# Fitting a two-helix minibinder to BCL2 like 15

A protein surface rich in leucine, valine and aromatic rings poses a problem of shape. Burying those groups away from water is favorable, but a partner must cover them without crowding them, while also accommodating the polar and charged residues nearby. That was the problem at this site on BCL2 like 15 from Accipitrinae.

The target sequence: MATFEEQTACVVKALFSDLLSEDESECRSLETDSGEPMQLAGDPPTRFDPVVVASRLRQMGDQCNMDFERVSSEALAQVLKGKMEKFGAAVDSLSRSWSDQNPEMVYERVFLSVSVKLLMYVAKKVPAMVHPNQLIKVINGNFRVRNYIEACGGWENLDN

The starting minibinder: SEELLKDFKEFIILLVELFLLIEKYEKEPGSKELEKQIRSTLDEIFSVMSRIVDRAAEERAAQ

This is the structural model for those sequences.
Amino acid sequence: MATFEEQTACVVKALFSDLLSEDESECRSLETDSGEPMQLAGDPPTRFDPVVVASRLRQMGDQCNMDFERVSSEALAQVLKGKMEKFGAAVDSLSRSWSDQNPEMVYERVFLSVSVKLLMYVAKKVPAMVHPNQLIKVINGNFRVRNYIEACGGWENLDN
Amino acid sequence: SEELLKDFKEFIILLVELFLLIEKYEKEPGSKELEKQIRSTLDEIFSVMSRIVDRAAEERAAQ
């Protein structure tokens, strides 16, 4: 019943709620309480649950090949030391390493993984700057990312 | 491809810029100038990521 854009909004809001909330979340208890409806086709319960889908997105972010710690230790450290030539070399090394690690990667999936990892980092450091609408617009605005998710069978079947 | 590698370099440079802005913001919380710069840098990062996806898909289709 929900459109792809509505599902994206629900999934991203659940992800942000999980990332930001150590307090009472508006949707954590209510989502569990309202998660009863079964699919009418009699299939195993593959119903759309934004909390479950958000958990899969978190796992994708955790499995992301782009290592933000290497960016910090190899590139950021050189800028902080004022060593711009070494910064340039670190950027070259990191980008070639990532390219070599991802020769068979589906970059639509990489987009999701890196987006989640980036938001996890920003939410931890500067929660006030993290808004669900930013990611919602980015996902809904990239036709290839949307098509990838739909080809997997929709949000509920992503990475399952 | 050389174009995709160039995009990866831009992405990493923007990540470093974001990390530097966040460190400055931690020292100057509430600075509206830094908030604007952080938001702008995030927008650029997502734009580059979208370009990487599009370019990779075009290269895959050309195979």

All structures and binding changes here were computed, with each outcome reflecting how a prediction model judged the interface, and nothing was measured. Each mutant was compared with the parent sequence, meaning the best design up to that point. Replacements were always in the 63-residue binder, and every residue numbered above 63 belongs to the target.

## 1. F46V

F46V, in the binder's second helix, was predicted to be damaging. The phenylalanine had rested against target residues S115, L119 and V138, whereas valine reached only V138. The shorter side chain probably left this largely nonpolar patch underfilled, and the parent sequence was kept.

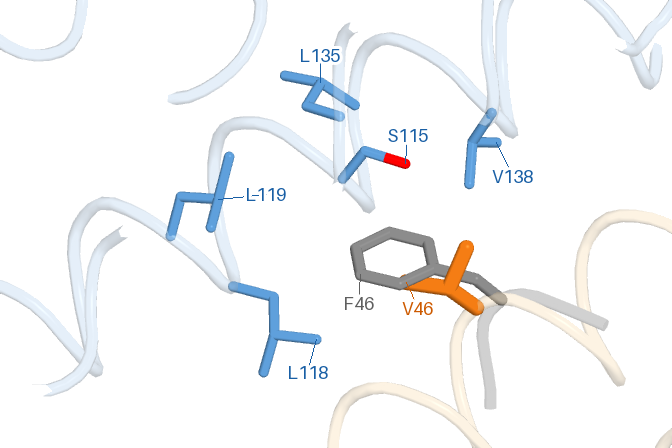
F46V near S115, L119 and V138, with the old side chain in gray, the new one in orange and target residues in blue. Here and below, any dashes link polar atoms that lie close in one sampled model; the discussion ignores those that don't recur across predictions.

## 2. E26K

Predicted affinity was essentially unchanged by E26K, in the first helix. The glutamate had only grazed the target's K125, and lysine put a like charge beside it. Flexible side chains at the edge of an interface can often escape into water, which may explain the indifference. Like every neutral change, it was not carried forward.

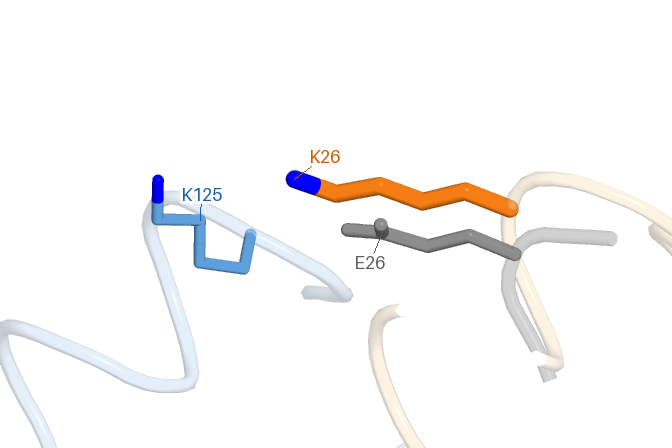
E26K beside the target's K125.

## 3. I12A

I12A, also in the first helix, was predicted to be tolerated. Isoleucine had touched V91, L94 and S95, and alanine gave up S95. A few contacts lapsed elsewhere, while binder F46 picked up Q134. Isoleucine's extra carbons apparently contributed little here.

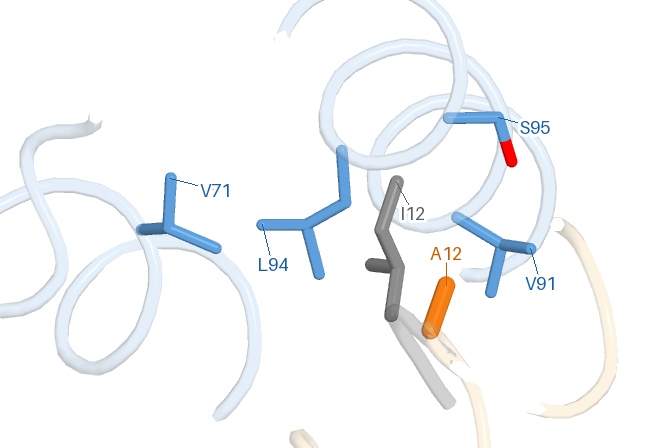
I12A with target residues V71, V91, L94 and S95.

## 4. F46L + M49F + V53P

The mutant carrying F46L + M49F + V53P was predicted to bind more weakly and was dropped. Along the second helix, L46 traded the phenylalanine's partners for Q134, and F49 held F111 and V114 but lost S115. Valine 53 had nestled among Y107, E108, F111 and R144, of which proline retained only E108. Proline also disrupts helical hydrogen bonding, making it a plausible culprit, though the three effects could not be separated.

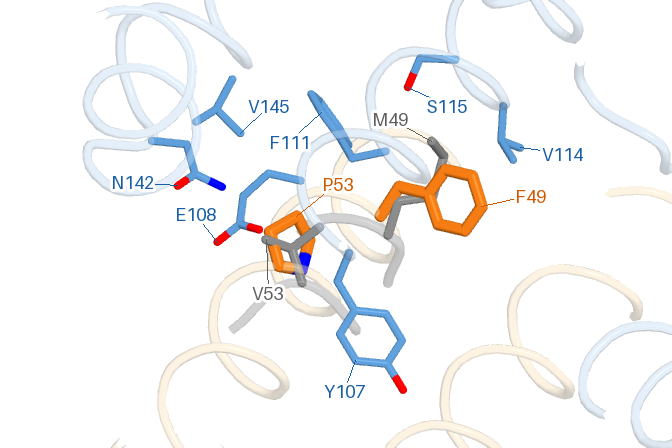
V53P and M49F near Y107, E108, F111, V114 and S115.

## 5. D54N

D54N made no appreciable difference to predicted affinity, so the parent sequence stood. This second-helix aspartate had formed a salt bridge with the target's R144. Neutral asparagine still lay against the arginine, although binder V53 lost touch with it. The charge pair therefore seemed dispensable when a similarly shaped residue took its place.

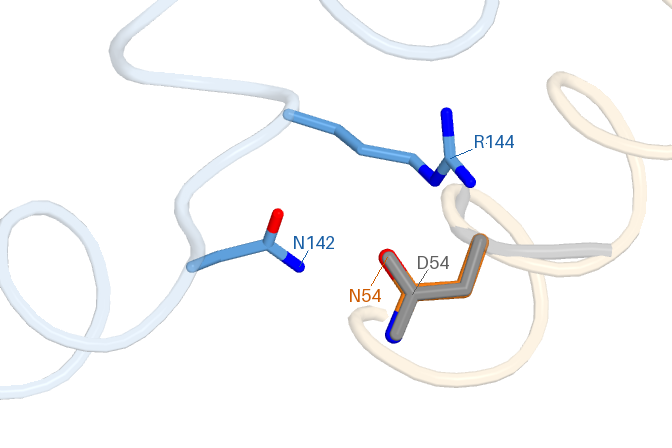
D54N with the target's N142 and R144.

## 6. F11M + E35Q + R39L

Together, F11M + E35Q + R39L were predicted to be tolerated, and none was adopted. In the first helix, position 11 exchanged V114 for M66 and W98, perhaps one nonpolar contact making up for another. In the second, Q35 and L39 both stayed against M129, suggesting that this methionine did not need charged neighbors.

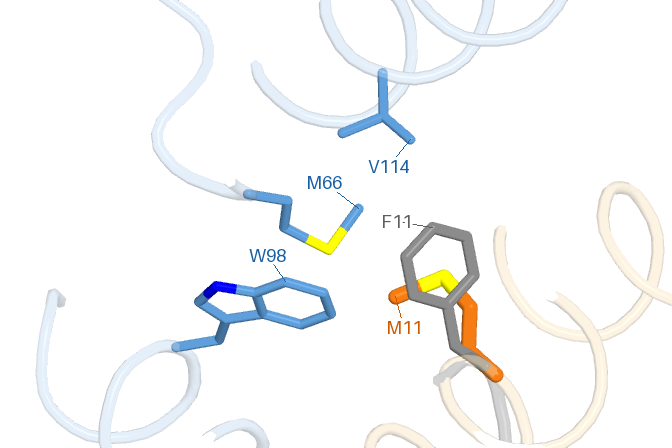
F11M among M66, W98 and V114 of the target.

## 7. E35V

With E35V, the complex was predicted to be about as stable as before. The glutamate, early in the second helix, had leaned on M129, which the shorter valine scarcely reached. That contact was probably minor, and the parent sequence remained in place.

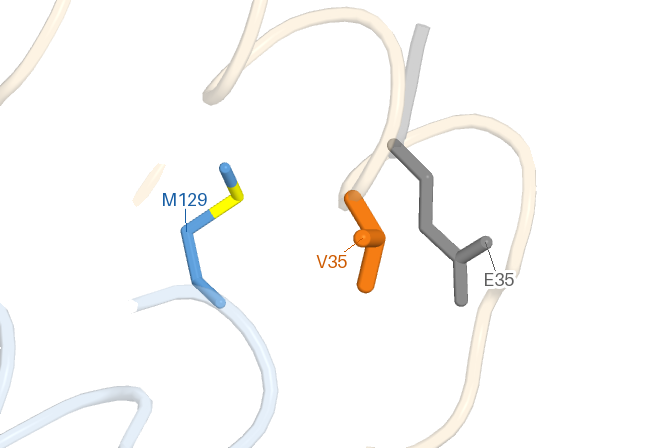
E35V next to the target's M129.

## 8. F19W + M49K + S50Q

F19W + M49K + S50Q was predicted to be severely damaging and was discarded. The model could not place this mutant reliably, leaving only the old contacts to interpret. First-helix F19 had sat among F68, L76 and Y121. On the second helix, M49 had covered F111, V114 and S115, and S50 had hydrogen-bonded to N142. Burying lysine's charge against nonpolar residues would be costly, but the bulkier tryptophan or longer glutamine could also have interfered.

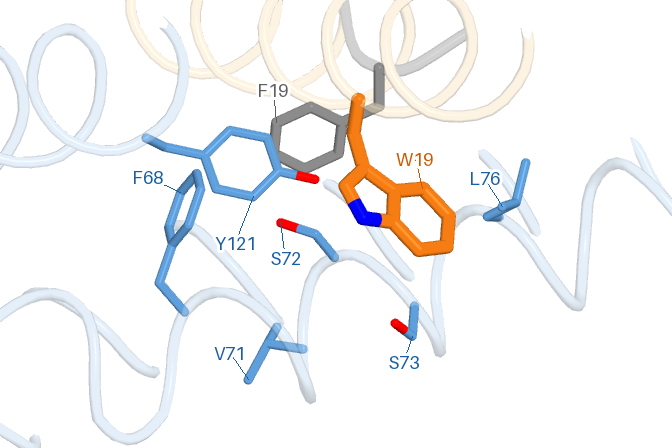
F19W with target residues F68, V71, S72, L76 and Y121.

## 9. A56W

Predicted affinity was lower with A56W, late in the second helix, and alanine was retained. Alanine had touched Y107; tryptophan kept that contact and added M105. Meanwhile, binder residues F8, I12 and I13 lost contact with S99, S95 and V91, respectively. The large ring may have been an awkward fit, although the contacts alone did not establish why.

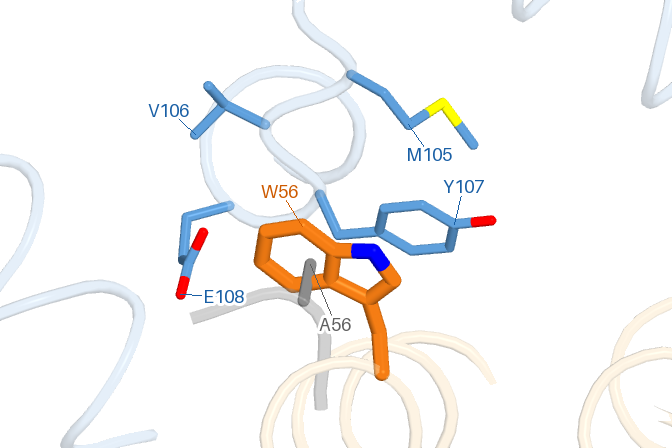
A56W alongside the target's M105, V106, Y107 and E108.

## 10. F19V

F19V was predicted to be tolerated, leaving the parent sequence unchanged. This first-helix position let go of F68 and L76, kept Y121 and gained S72, so an aromatic ring appeared unnecessary. Binder F8, I12 and I13 lost the same contacts as in the A56W mutant, a sign that those losses need not be harmful in themselves.

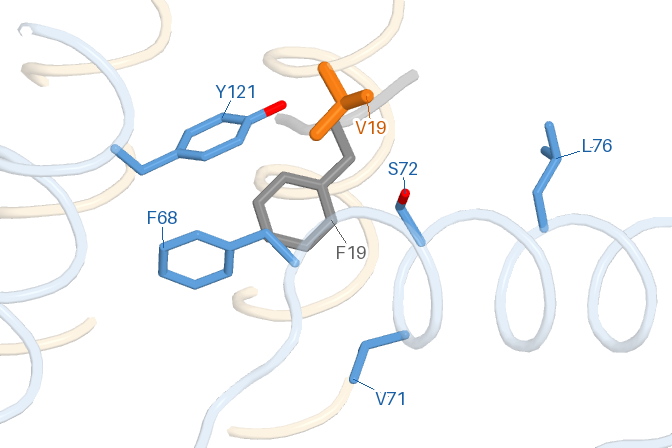
F19V amid F68, V71, S72, L76 and Y121 of the target.

## 11. L42R + F46Y + S50N

The second-helix combination L42R + F46Y + S50N was predicted to destabilize the complex greatly and was rejected. No trustworthy bound arrangement emerged. In the parent sequence, L42 had met L118, F46 had covered S115, L119 and V138, and S50 had hydrogen-bonded to N142. Bringing a charge and a hydroxyl onto mostly nonpolar surface was a likely liability, though altering the serine may also have mattered.

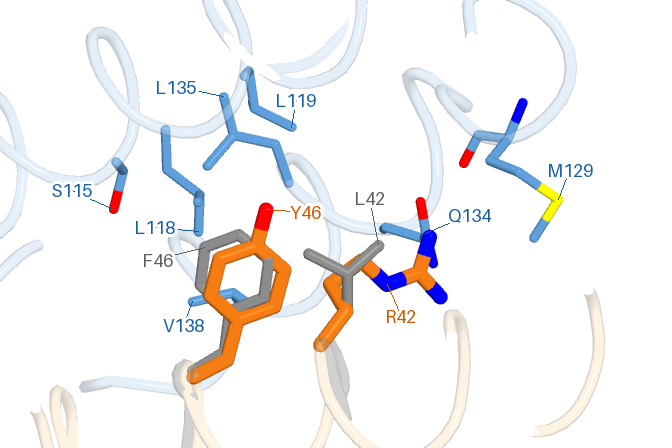
F46Y and L42R, overlaid on the earlier design's pose, near L118, L119, M129 and V138.

## 12. K6E + I13Y + V16A

Weaker binding was predicted for K6E + I13Y + V16A, all in the first helix, so they were set aside. Position 6 had no consistent partner before or after. Isoleucine 13 had engaged F87 and V91, but tyrosine merely brushed F87. Valine 16 had spanned A75, L76 and F87, while alanine reached only L76. Binder L4 and L5 also came away from the target, so looser nonpolar packing along this helix was a reasonable explanation.

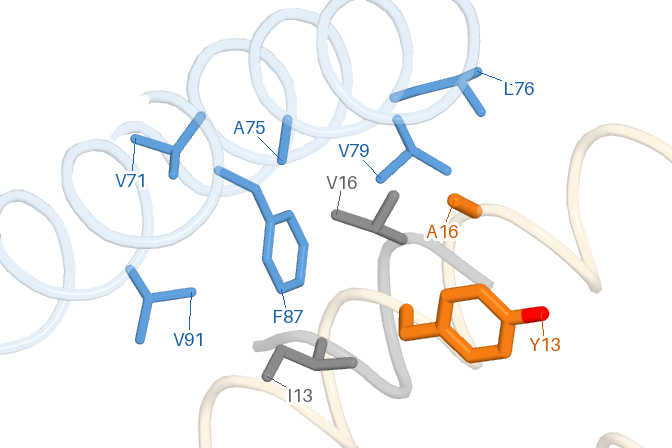
V16A and I13Y near A75, L76, F87 and V91.

## 13. L4T + D54A + A56V

L4T + D54A + A56V lowered predicted affinity and went no further. At the start of the first helix, threonine lost leucine's hold on Y107. On the second, A54 gave up the salt bridge and hardly reached R144, while V56 still met Y107. Since D54N had been tolerated, lost charge alone was an unlikely cause; reduced coverage or valine's poorer helix-forming tendency may have contributed.

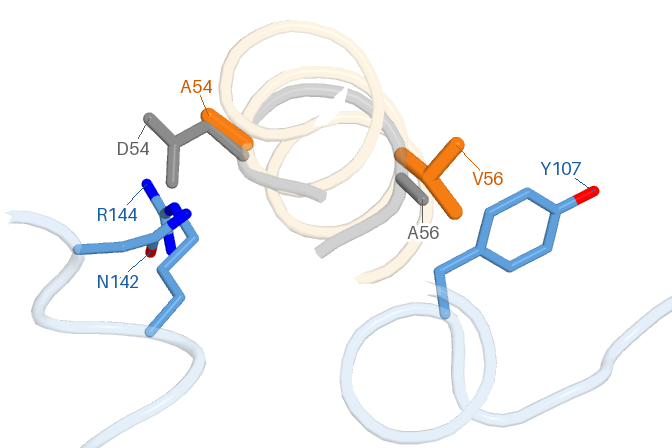
D54A and A56V with the target's Y107, N142 and R144.

## 14. F19N + E26L + L42A

The F19N + E26L + L42A mutant was predicted to bind more weakly and was not kept. In the first helix, N19 lost F68 but stayed with L76 and Y121, gaining a hydrogen bond to the latter. L26 remained peripheral, skimming K125 and V126. On the second helix, A42 abandoned L118 and only just reached Q134. The new hydrogen bond may not have repaid the loss of nonpolar surface at positions 19 and 42.

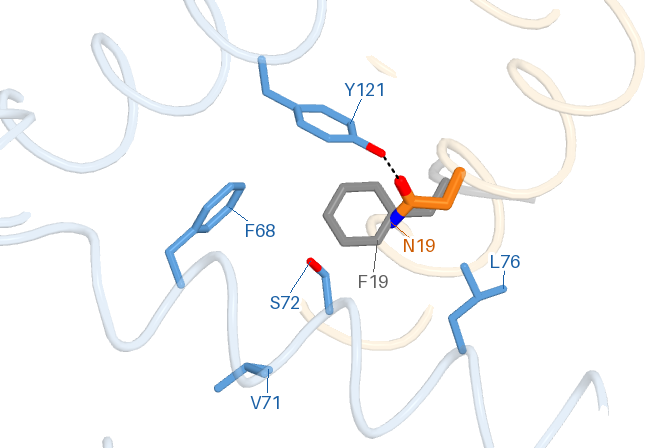
F19N with target residues F68, L76 and Y121.

## 15. F8Y + L18M + D54E

F8Y + L18M + D54E was predicted to destabilize the complex, and the parent sequence again stood. In the first helix, Y8 kept S95, W98 and S99 but lost Y107, and position 18 lost its faint contact with L118 and V122. In the second, E54 touched R144 without preserving the salt bridge. These conservative replacements may each have disturbed the fit, but none could be singled out.

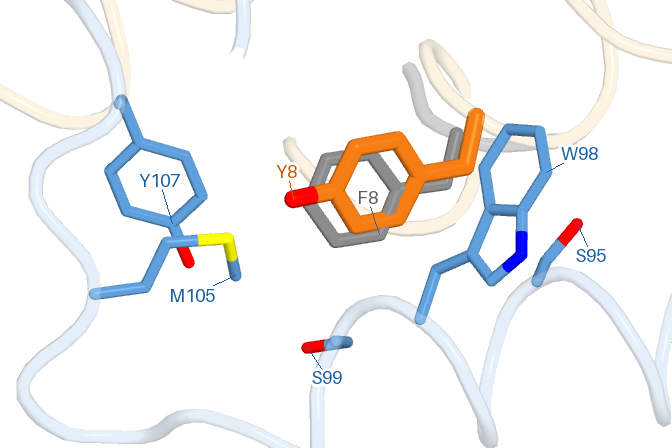
F8Y near the target's S95, W98, S99 and Y107.

## 16. L5M

L5M, early in the first helix, was predicted to be advantageous and became the new parent sequence. Leucine had touched S95 and R96, while methionine touched only S95. Binder L4 also lost Y107, and F8 lost S95. These contacts did not explain the gain, though an unbranched, flexible side chain might have settled more easily against the target.

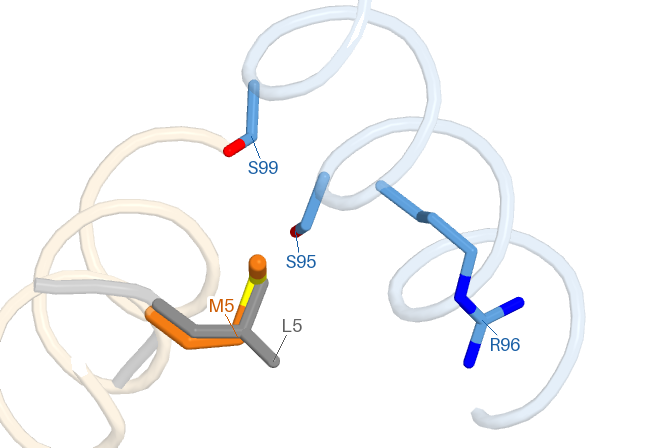
L5M beside target residues S95, R96 and S99.

## 17. F8I + I12F + I52A

Added to the L5M parent, F8I + I12F + I52A gave a much higher predicted affinity, and all three were kept. In this parent, I12 had touched M66, V91 and L94. Phenylalanine left V91 but spread across M66, V71, L94, S95 and W98. One helical turn away, I8 kept W98 and traded S99 and Y107 for S95. On the second helix, A52 largely withdrew from Y107, which binder L4 regained, while binder F11 lost W98.

Moving the aromatic ring from position 8 to 12 may have filled space that isoleucine had left unused, consistent with the neutral result for I12A. No mutant isolated these replacements, however, so the credit belonged to the set.

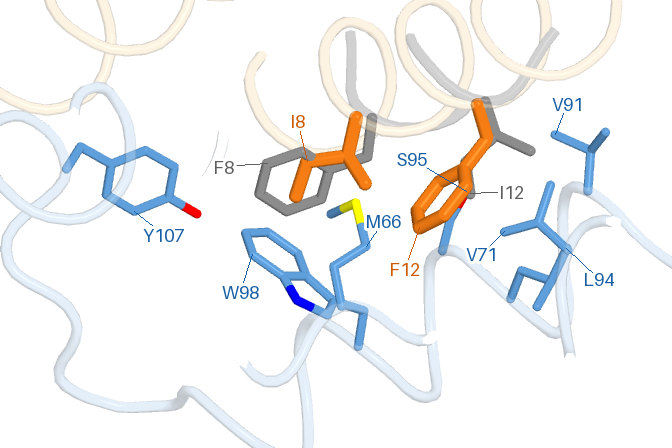
I12F and F8I among M66, V71, L94, S95, W98 and Y107.

## What the predictions favored

The best design carried L5M + F8I + I12F + I52A. It was predicted to bind far more tightly than the start, with a confidently modelled interface.

Its sequence: SEELMKDIKEFFILLVELFLLIEKYEKEPGSKELEKQIRSTLDEIFSVMSRAVDRAAEERAAQ

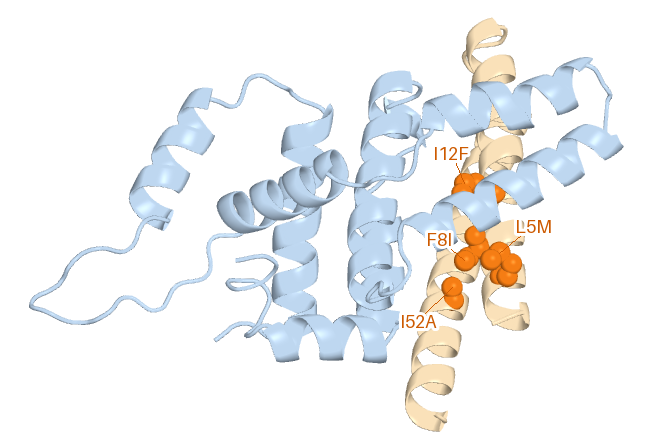
The final complex, with the target in pale blue, the binder in pale orange and side chains that differ from the start as orange spheres.

The predictions favored nonpolar side chains of well-matched size on both helices. On the first, that meant methionine at 5 and isoleucine at 8 with phenylalanine at 12 near the target's L94 and W98, a pairing tested only alongside alanine at 52. I13 and V16 covered the surface around F87, and position 19 accepted phenylalanine or valine.

On the second helix, the clearest preference was for a large nonpolar residue at 46, against L119 and V138. Grouped replacements also pointed to keeping L42 against L118, M49 and V53 against F111, and the small, polar S50 beside N142. Charge seemed less important around the edges, where 26, 35, 39 and 54 each accepted a change.

The predictions argued against valine at 46 and tryptophan at 56. Less directly, they discouraged proline at 53, a polar residue at 19 and, especially, a positive charge at 42 or 49, where the target offered mostly nonpolar surface.